# Reshaping a nanobody against the class F sortase of Cutibacterium acnes

We begin with a nanobody whose loops and neighbouring framework lie across the strands of our target, the class F sortase of Cutibacterium acnes. Everything we say about structures and binding comes from computation, with nothing measured.

The target: MPRSDDRVWVSVPAVGIDAPVTGTLHRSRGMWWPPSKSLGVSATGARLEATTGTTMLAGHVWEGTTAGVLYKLHDAQPGMAIGVTASHGTVSRFVVTDVRQVPSDRLPSWVWGAVSGPRCLVIVTCAGQPTDGAGPRHWSHNLIVTARQMH

The starting binder: QVQLVESGGGLAKPGGSLRLSCVATGTSSRIIYGGWYRQAPGKDRELVAEIFRDGLTNYADSVKGRFTISRDDAKNAVYLQMSDLKSEDTAVYYCNILLLPRRDRVPAAADYWGQGTRVTVSS

Folding the sequences together gives this model.
Amino acid sequence: MPRSDDRVWVSVPAVGIDAPVTGTLHRSRGMWWPPSKSLGVSATGARLEATTGTTMLAGHVWEGTTAGVLYKLHDAQPGMAIGVTASHGTVSRFVVTDVRQVPSDRLPSWVWGAVSGPRCLVIVTCAGQPTDGAGPRHWSHNLIVTARQMH
Amino acid sequence: QVQLVESGGGLAKPGGSLRLSCVATGTSSRIIYGGWYRQAPGKDRELVAEIFRDGLTNYADSVKGRFTISRDDAKNAVYLQMSDLKSEDTAVYYCNILLLPRRDRVPAAADYWGQGTRVTVSS
């Protein structure tokens, strides 16, 4: 049975992630920003429903003092399953191929996706150390999880 | 130089058992995903079973309760234990393997496919 809402859901069962996709990323104050309590899709790559290319997704690690939807993404490892459940219930199966951290101002160009090529996902959240001593949290790094679709 | 060595197929009677093996050789990289697919004459290839690094498994509905996928990390191998075989299980079975990437670059790793192992179930 499909979920009762019409949103696409992304799960990483081994680490307990199960989050809906509710919009696109937007740029604010020099940063790309995902929606609250959910994942956002970058408009720079393949759409979530595409059959080729790479889709970039992002979500919060923290929202204020509350864990974000990608709080546990740091536990992901190559070989773990990622499921993308479409609104009509079809599940696309992906396997994690890479997990890395990069400085937050130096995201590699491939993170932003592609409209052609093998079907992949890139999932991004904040990582590393807070860079603000007293203010709102900024992190020194991004955690990047890459996955490819299985047949 | 990566080679997949498939074995364990052949002829079986209904109700019988076979164990398919797929071993990755010629590499120091470990298997991080393994799957078995099959293609019967006149049909499209279908997923039979798959196993992820954390032990999560998925099975086609037609084989649930009869087939078990497993892995042996020390031998760099994936297995499909096939029990209670039926004539509908007759097909060529293909191992599909993803290896842990060794490079610190774009992580779109290619998968590897076995040559295919014939399984025939007939009375």
């Amino acid at each position: 049975m499909p979920r009762s809402d019409d949103r696409v859901w992304v799960s990483v069962p081994a680490v307990g992630i199960d989050a809906p996709v509710t919009g696109t990323l937007h740029r604010s104050r020099g940063m790309w920003w995902p929606p609250s309590k959910s994942l956002g899709v970058s408009a720079t790559g393949a759409r979530l429903e595409a059959t080729t290319g790479t889709t970039m997704l992002a979500g919060h690690v923290w929202e204020g003092t509350t864990a974000g939807v990608l709080y546990k993404l740091h536990d992901a490892q190559p070989g773990m399953a990622i499921g993308v459940t479409a609104s009509h219930g079809t599940v696309s199966r992906f396997v994690v191929t890479d997990v890395r951290q990069v400085p937050s101002d130096r995201l590699p160009s491939w993170v932003w996706g592609a409209v052609s090529g093998p079907r992949c996902l890139v999932i991004v959240t904040c990582a590393g150390q807070p860079t603000d001593g007293a203010g709102p949290r900024h992190w020194s790094h991004n955690l990047i999880v890459t996955a490819r679709q299985m047949h | 130089q990566v080679q997949l060595v498939e074995s364990g197929g052949g002829l079986a009677k209904p109700g019988g058992s076979l164990r398919l093996s797929c071993v990755a050789t010629g590499t120091s990289s470990r298997i991080i995903y393994g799957g078995w697919y099959r293609q019967a004459p006149g049909k499209d290839r279908e997923l039979v079973a798959e196993i992820f690094r954390d032990g999560l498994t998925n099975y086609a509905d037609s084989v649930k309760g009869r087939f078990t996928i497993s892995r042996d990390d020390a031998k760099n191998a994936v297995y499909l234990q096939m029990s209670d075989l039926k004539s509908e299980d007759t097909a060529v079975y293909y191992c599909n393997i993803l290896l842990l990437p060794r490079r610190d670059r774009v992580p779109a790793a290619a998968d590897y496919w076995g040559q295919g192992t014939r399984v025939t179930v007939s009375s």

We number each chain sequentially, without an antibody scheme. The binder's CDR1 and CDR2 cover the target's Pro78, Gly79, Ala81 and Val95, while CDR3 reaches past Thr97 to Trp110. Salt bridges join binder Glu50 to target Arg93, and binder Asp111 to target Arg148. Each mutant is made from the best design so far, the parent sequence, and compared with it.

## 1. R103N

Binder Arg103, in CDR3, only grazes target Arg100. Probably, R103N leaves the binder binding less tightly, as modelled, so we keep arginine. The mutant cannot be placed reliably, which leaves no contacts to explain why.

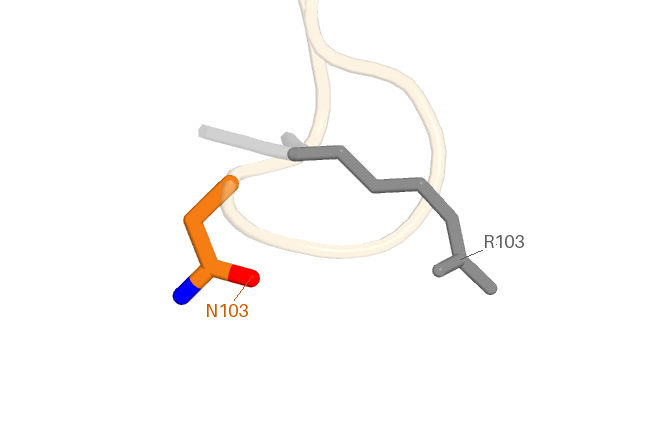
R103N, overlaid on the parent's pose with no target residue near enough to draw; in close-ups, old side chains are gray, new ones orange and target residues blue. Dashes in these pictures mark polar contacts in a single prediction; the description keeps to bonds found in a majority of the models.

## 2. V106P

Further along CDR3, Val106 rests against target Trp110. Predicted affinity for V106P goes up, and this becomes the parent sequence. Proline keeps that contact and adds the target's Arg100 and Thr146. Its ring restricts the backbone, perhaps holding the loop in a shape that fits.

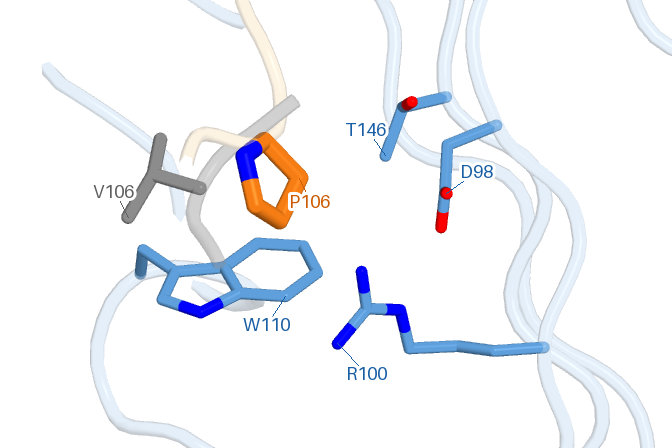
V106P with target Asp98, Arg100, Trp110 and Thr146.

## 3. P106D

Now that proline, lying against target Arg100, Trp110 and Thr146, becomes aspartate. The affinity verdict is a large predicted decline, so proline stays. No dependable pose emerges, but plausibly a flexible, charged residue is a poor substitute for a nonpolar ring beside tryptophan.

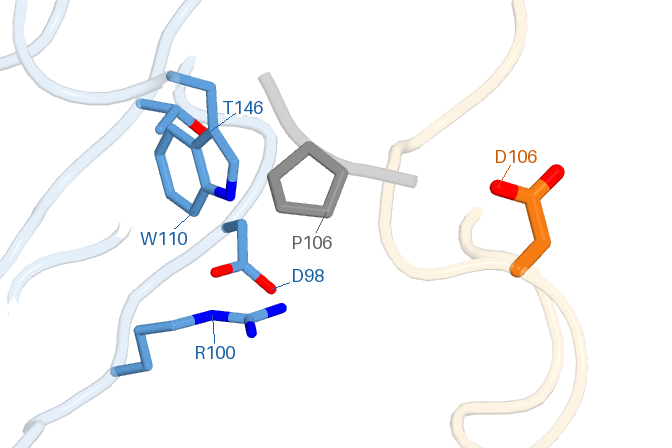
P106D, overlaid on the parent's pose, with target Asp98, Arg100, Trp110 and Thr146.

## 4. R53L

In CDR2, Arg53 touches target Gln77 and Gly79 and hydrogen-bonds to the backbones of Pro78 and Gly79. R53L is predicted to tighten binding, and we carry it forward.

Leucine keeps only the packing and backbone bond with Gly79. Binder Ile32 gains target Thr97 and binder Asp54 gains Met80, while binder Leu98 loses Arg148. The shorter side chain may let its neighbours settle closer.

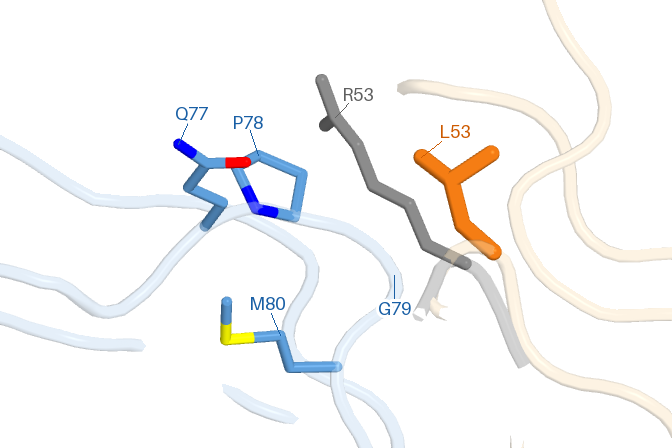
R53L with target Gln77, Pro78, Gly79 and Met80.

## 5. D54N + R103K

Binder Asp54 touches target Ala14 and Met80; binder Arg103 now makes a backbone hydrogen bond to target Arg100, close to its like charge. Predicted affinity for D54N + R103K goes down sharply, and we keep neither swap.

Asn54 retains only Met80, and binder Leu53 loses its backbone bond to Gly79. Lys103 forms a salt bridge with target Asp98. Disturbing CDR2 may outweigh that bridge, but we cannot separate the swaps.

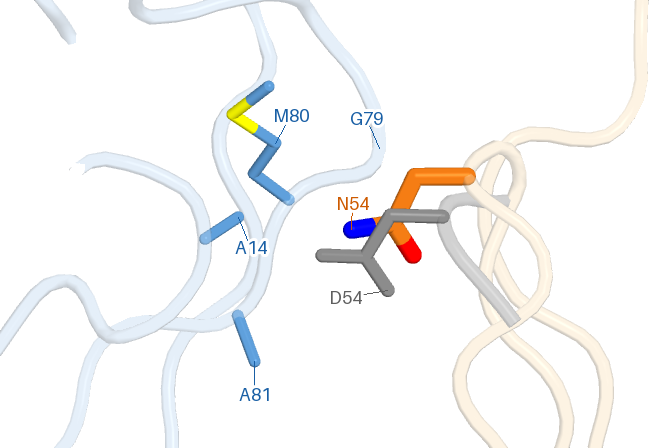
D54N with target Ala14, Gly79, Met80 and Ala81.

## 6. R30T

Arg30, in CDR1, has no lasting contact with the target. Our computed verdict on R30T is an improvement in affinity, so it joins the parent sequence. Threonine makes no lasting contact either, but binder Ile32 gains target Val95, and binder Asp54 gains a backbone bond with Gly79. The effect looks indirect, perhaps through loop shape.

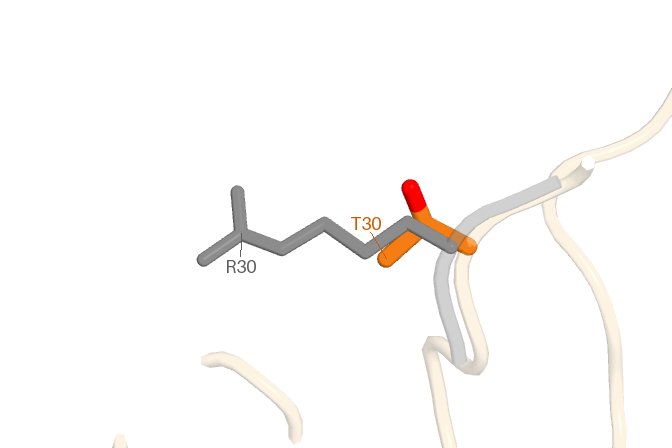
R30T, with no target residue near enough to draw.

## 7. N58Y

Asn58, in CDR2, just brushes target Arg93. N58Y is expected to leave binding about as tight, so the parent sequence stands. Tyrosine lies against Arg93, and new contacts appear elsewhere, but binder Glu50 loses its packing on that arginine. The changes may cancel.

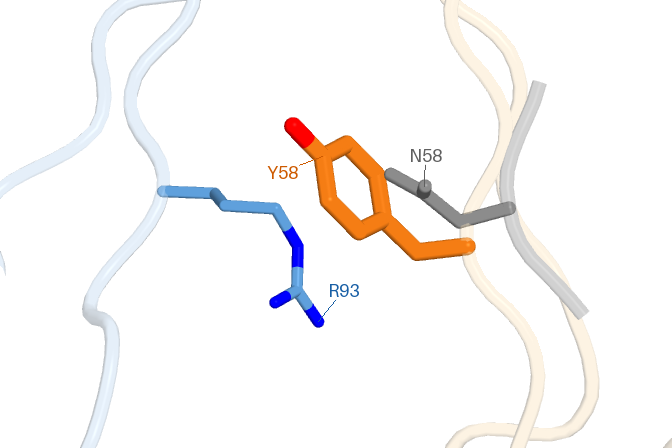
N58Y with target Arg93.

## 8. D54Y

Binder Asp54 now touches target Met80 and hydrogen-bonds to the backbones of Gly79 and Ala81. Predicted affinity for D54Y falls steeply, and aspartate stays.

Tyrosine bonds to target Gln77 and touches Gly79 and Met80, but both earlier hydrogen bonds disappear. Extra bulk apparently cannot replace a small polar group fitted to the target's backbone.

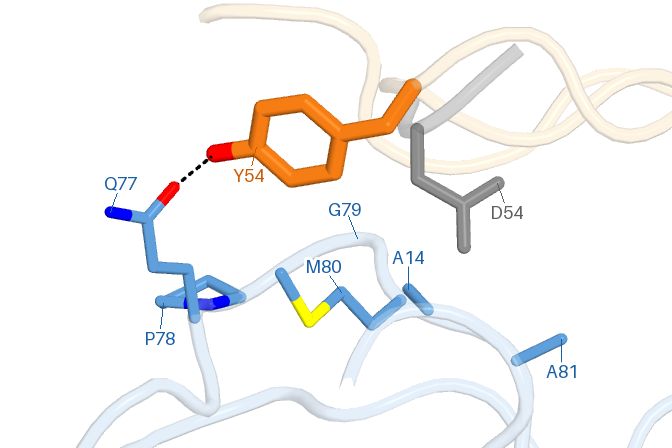
D54Y with target Ala14 and Gln77 through Ala81.

## 9. D111L

In CDR3, Asp111 lies against target Arg148 and forms a salt bridge with it. The affinity call for D111L is a large predicted decline, so we discard it. Leucine still touches the arginine but cannot pair with its charge, which is the likely cost. Farther away, binder Leu53 loses its backbone bond to Gly79.

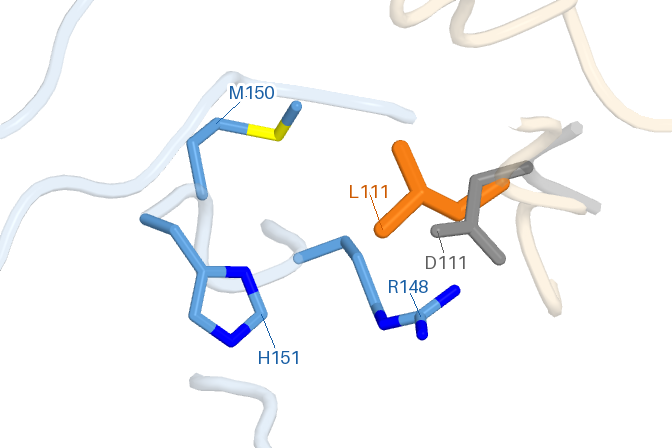
D111L with target Arg148, Met150 and His151.

## 10. A109L

Binder Ala109 holds that same target arginine through a backbone hydrogen bond. A109L probably loosens binding, by prediction, and we keep alanine. Leucine touches target Thr97 and Arg148, but the bond goes, and binder Pro106 loses target Trp110. The larger side chain may displace the loop.

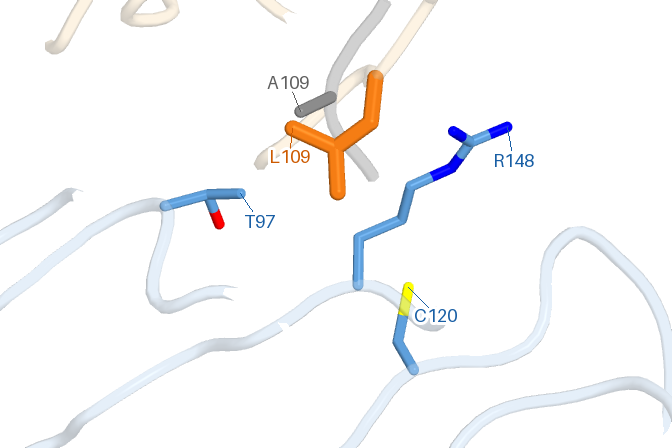
A109L with target Thr97, Cys120 and Arg148.

## 11. L100M

Binder Leu100, in CDR3, sits against target Pro78. Predicted affinity for L100M goes down, so leucine remains. Methionine touches the same proline, and the contacts do not explain the difference.

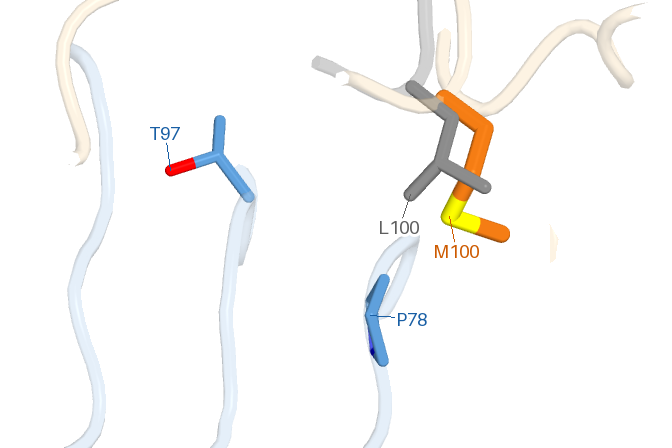
L100M with target Pro78 and Thr97.

## 12. P107Y

Binder Pro107 nestles among target Trp110, Cys120 and Thr146. For P107Y, computed affinity shows no real departure from the parent sequence, which we retain.

Tyrosine touches only Trp110, and binder Asp54 loses its bonds to Gly79 and Ala81. Binder Pro106 may compensate, gaining a backbone bond to target Thr97 and contact with Asp98 and Thr146.

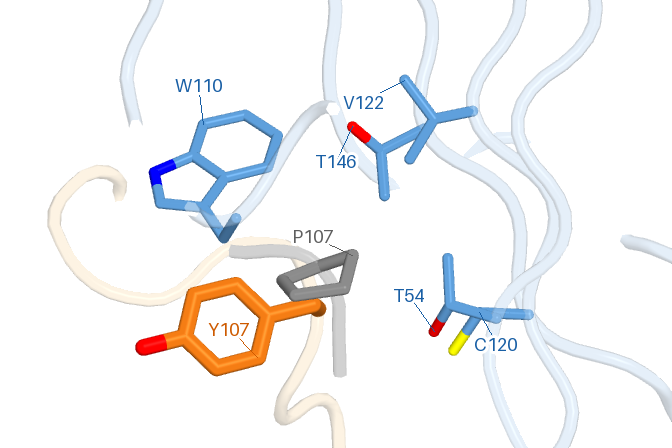
P107Y with target Thr54, Trp110, Cys120, Val122 and Thr146.

## 13. D54S + A110S

Binder Asp54 bonds to target Gly79 and Ala81 and touches Met80, while binder Ala110 hardly reaches Arg148. Together, these swaps are predicted to leave binding much weaker, and both are dropped.

Ser54 keeps Gly79 and Met80 but loses the Ala81 bond; Ser110 has no stable contact. Losing aspartate would fit the earlier results at position 54, though this pair does not isolate it.

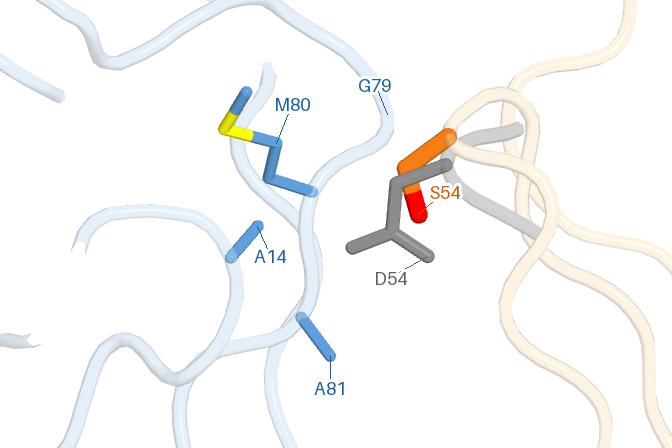
D54S with target Ala14, Gly79, Met80 and Ala81.

## 14. P101A

In CDR3, Pro101 leans on target Thr97. Predicted affinity for P101A stays about the same, and we keep proline. Alanine scarcely reaches Thr97, and binder Arg103 loses a salt bridge to target Asp98 and a hydrogen bond to Val99. The contacts leave it unclear why those losses cost so little.

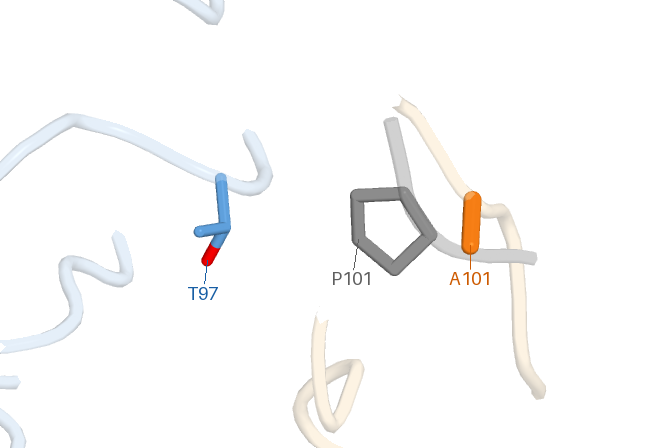
P101A with target Thr97.

## 15. L56T + A110P

Leu56, in CDR2, touches target Ala81, and Ala110, in CDR3, skims target Arg148. The verdict on this pair is improved predicted affinity, giving us a new parent sequence.

The contacts are unchanged and offer no explanation. Threonine might suit a partly exposed position, or proline might stiffen the loop, but neither swap can take the credit alone.

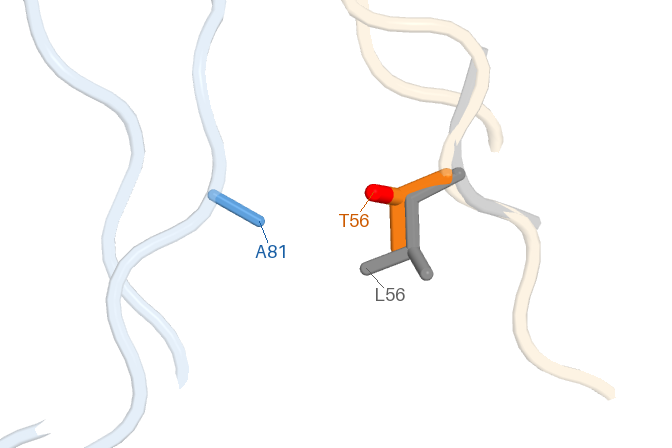
L56T with target Ala81.

## 16. P106D

In this parent sequence, binder Pro106 touches target Arg100 and Trp110, and again becomes aspartate. P106D is predicted to leave the binder holding far less tightly, so proline stays. Aspartate makes no sustained target contact, suggesting that the nearby arginine cannot make up for losing the ring.

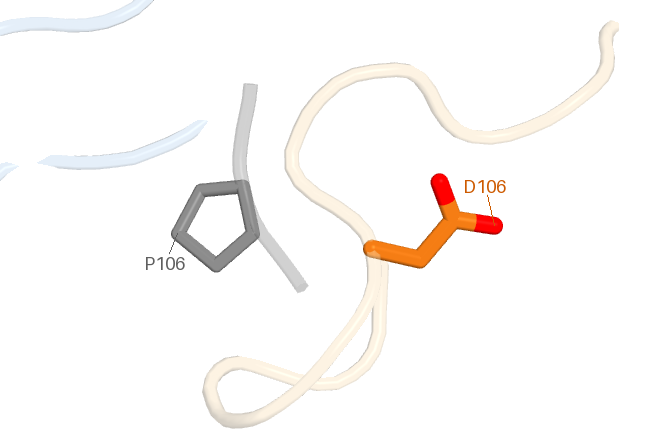
P106D, with the parent overlaid on the mutant's pose and no target residue near enough to draw.

## What this target wants

The best design carries R30T + R53L + L56T + V106P + A110P. Its predicted binding is far better than at the start, and its interface is modelled with confidence.

Its sequence: QVQLVESGGGLAKPGGSLRLSCVATGTSSTIIYGGWYRQAPGKDRELVAEIFLDGTTNYADSVKGRFTISRDDAKNAVYLQMSDLKSEDTAVYYCNILLLPRRDRPPAAPDYWGQGTRVTVSS

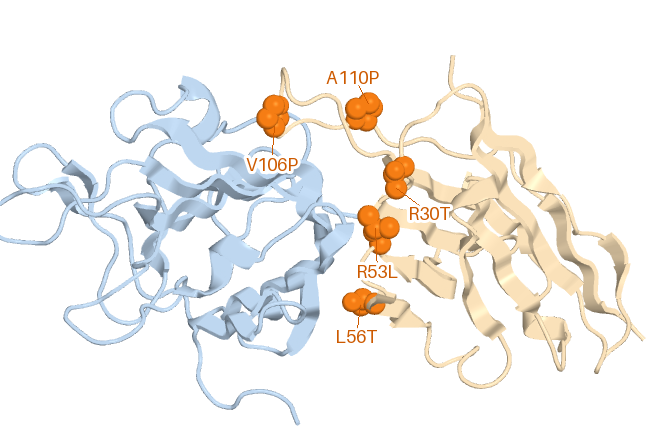
The final complex, with the target pale blue, the binder pale orange and side chains that differ from the start as orange spheres.

In CDR2, the predictions favor a close fit to the target's backbone from Gly79 to Ala81, with leucine over arginine at 53 and aspartate at 54. Every mutant replacing that aspartate fares far worse. In CDR3, they favor Pro106 against target Trp110, Leu100 against target Pro78, and a small Ala109 and acidic Asp111 at target Arg148. Arginine is preferred to asparagine at 103.

Around these, binder Ile32, Tyr33 and Phe52 cover target Val95, and binder Glu50 pairs with Arg93, although no swap tests them. The predictions also favor binder Thr30, and Thr56 with Pro110 as a pair, while positions 58, 101 and 107 tolerate the swaps tried.

They disfavor aspartate at 106, losing the charge at 111, and bulk at 54 or 109 that trades hydrogen bonds for extra packing.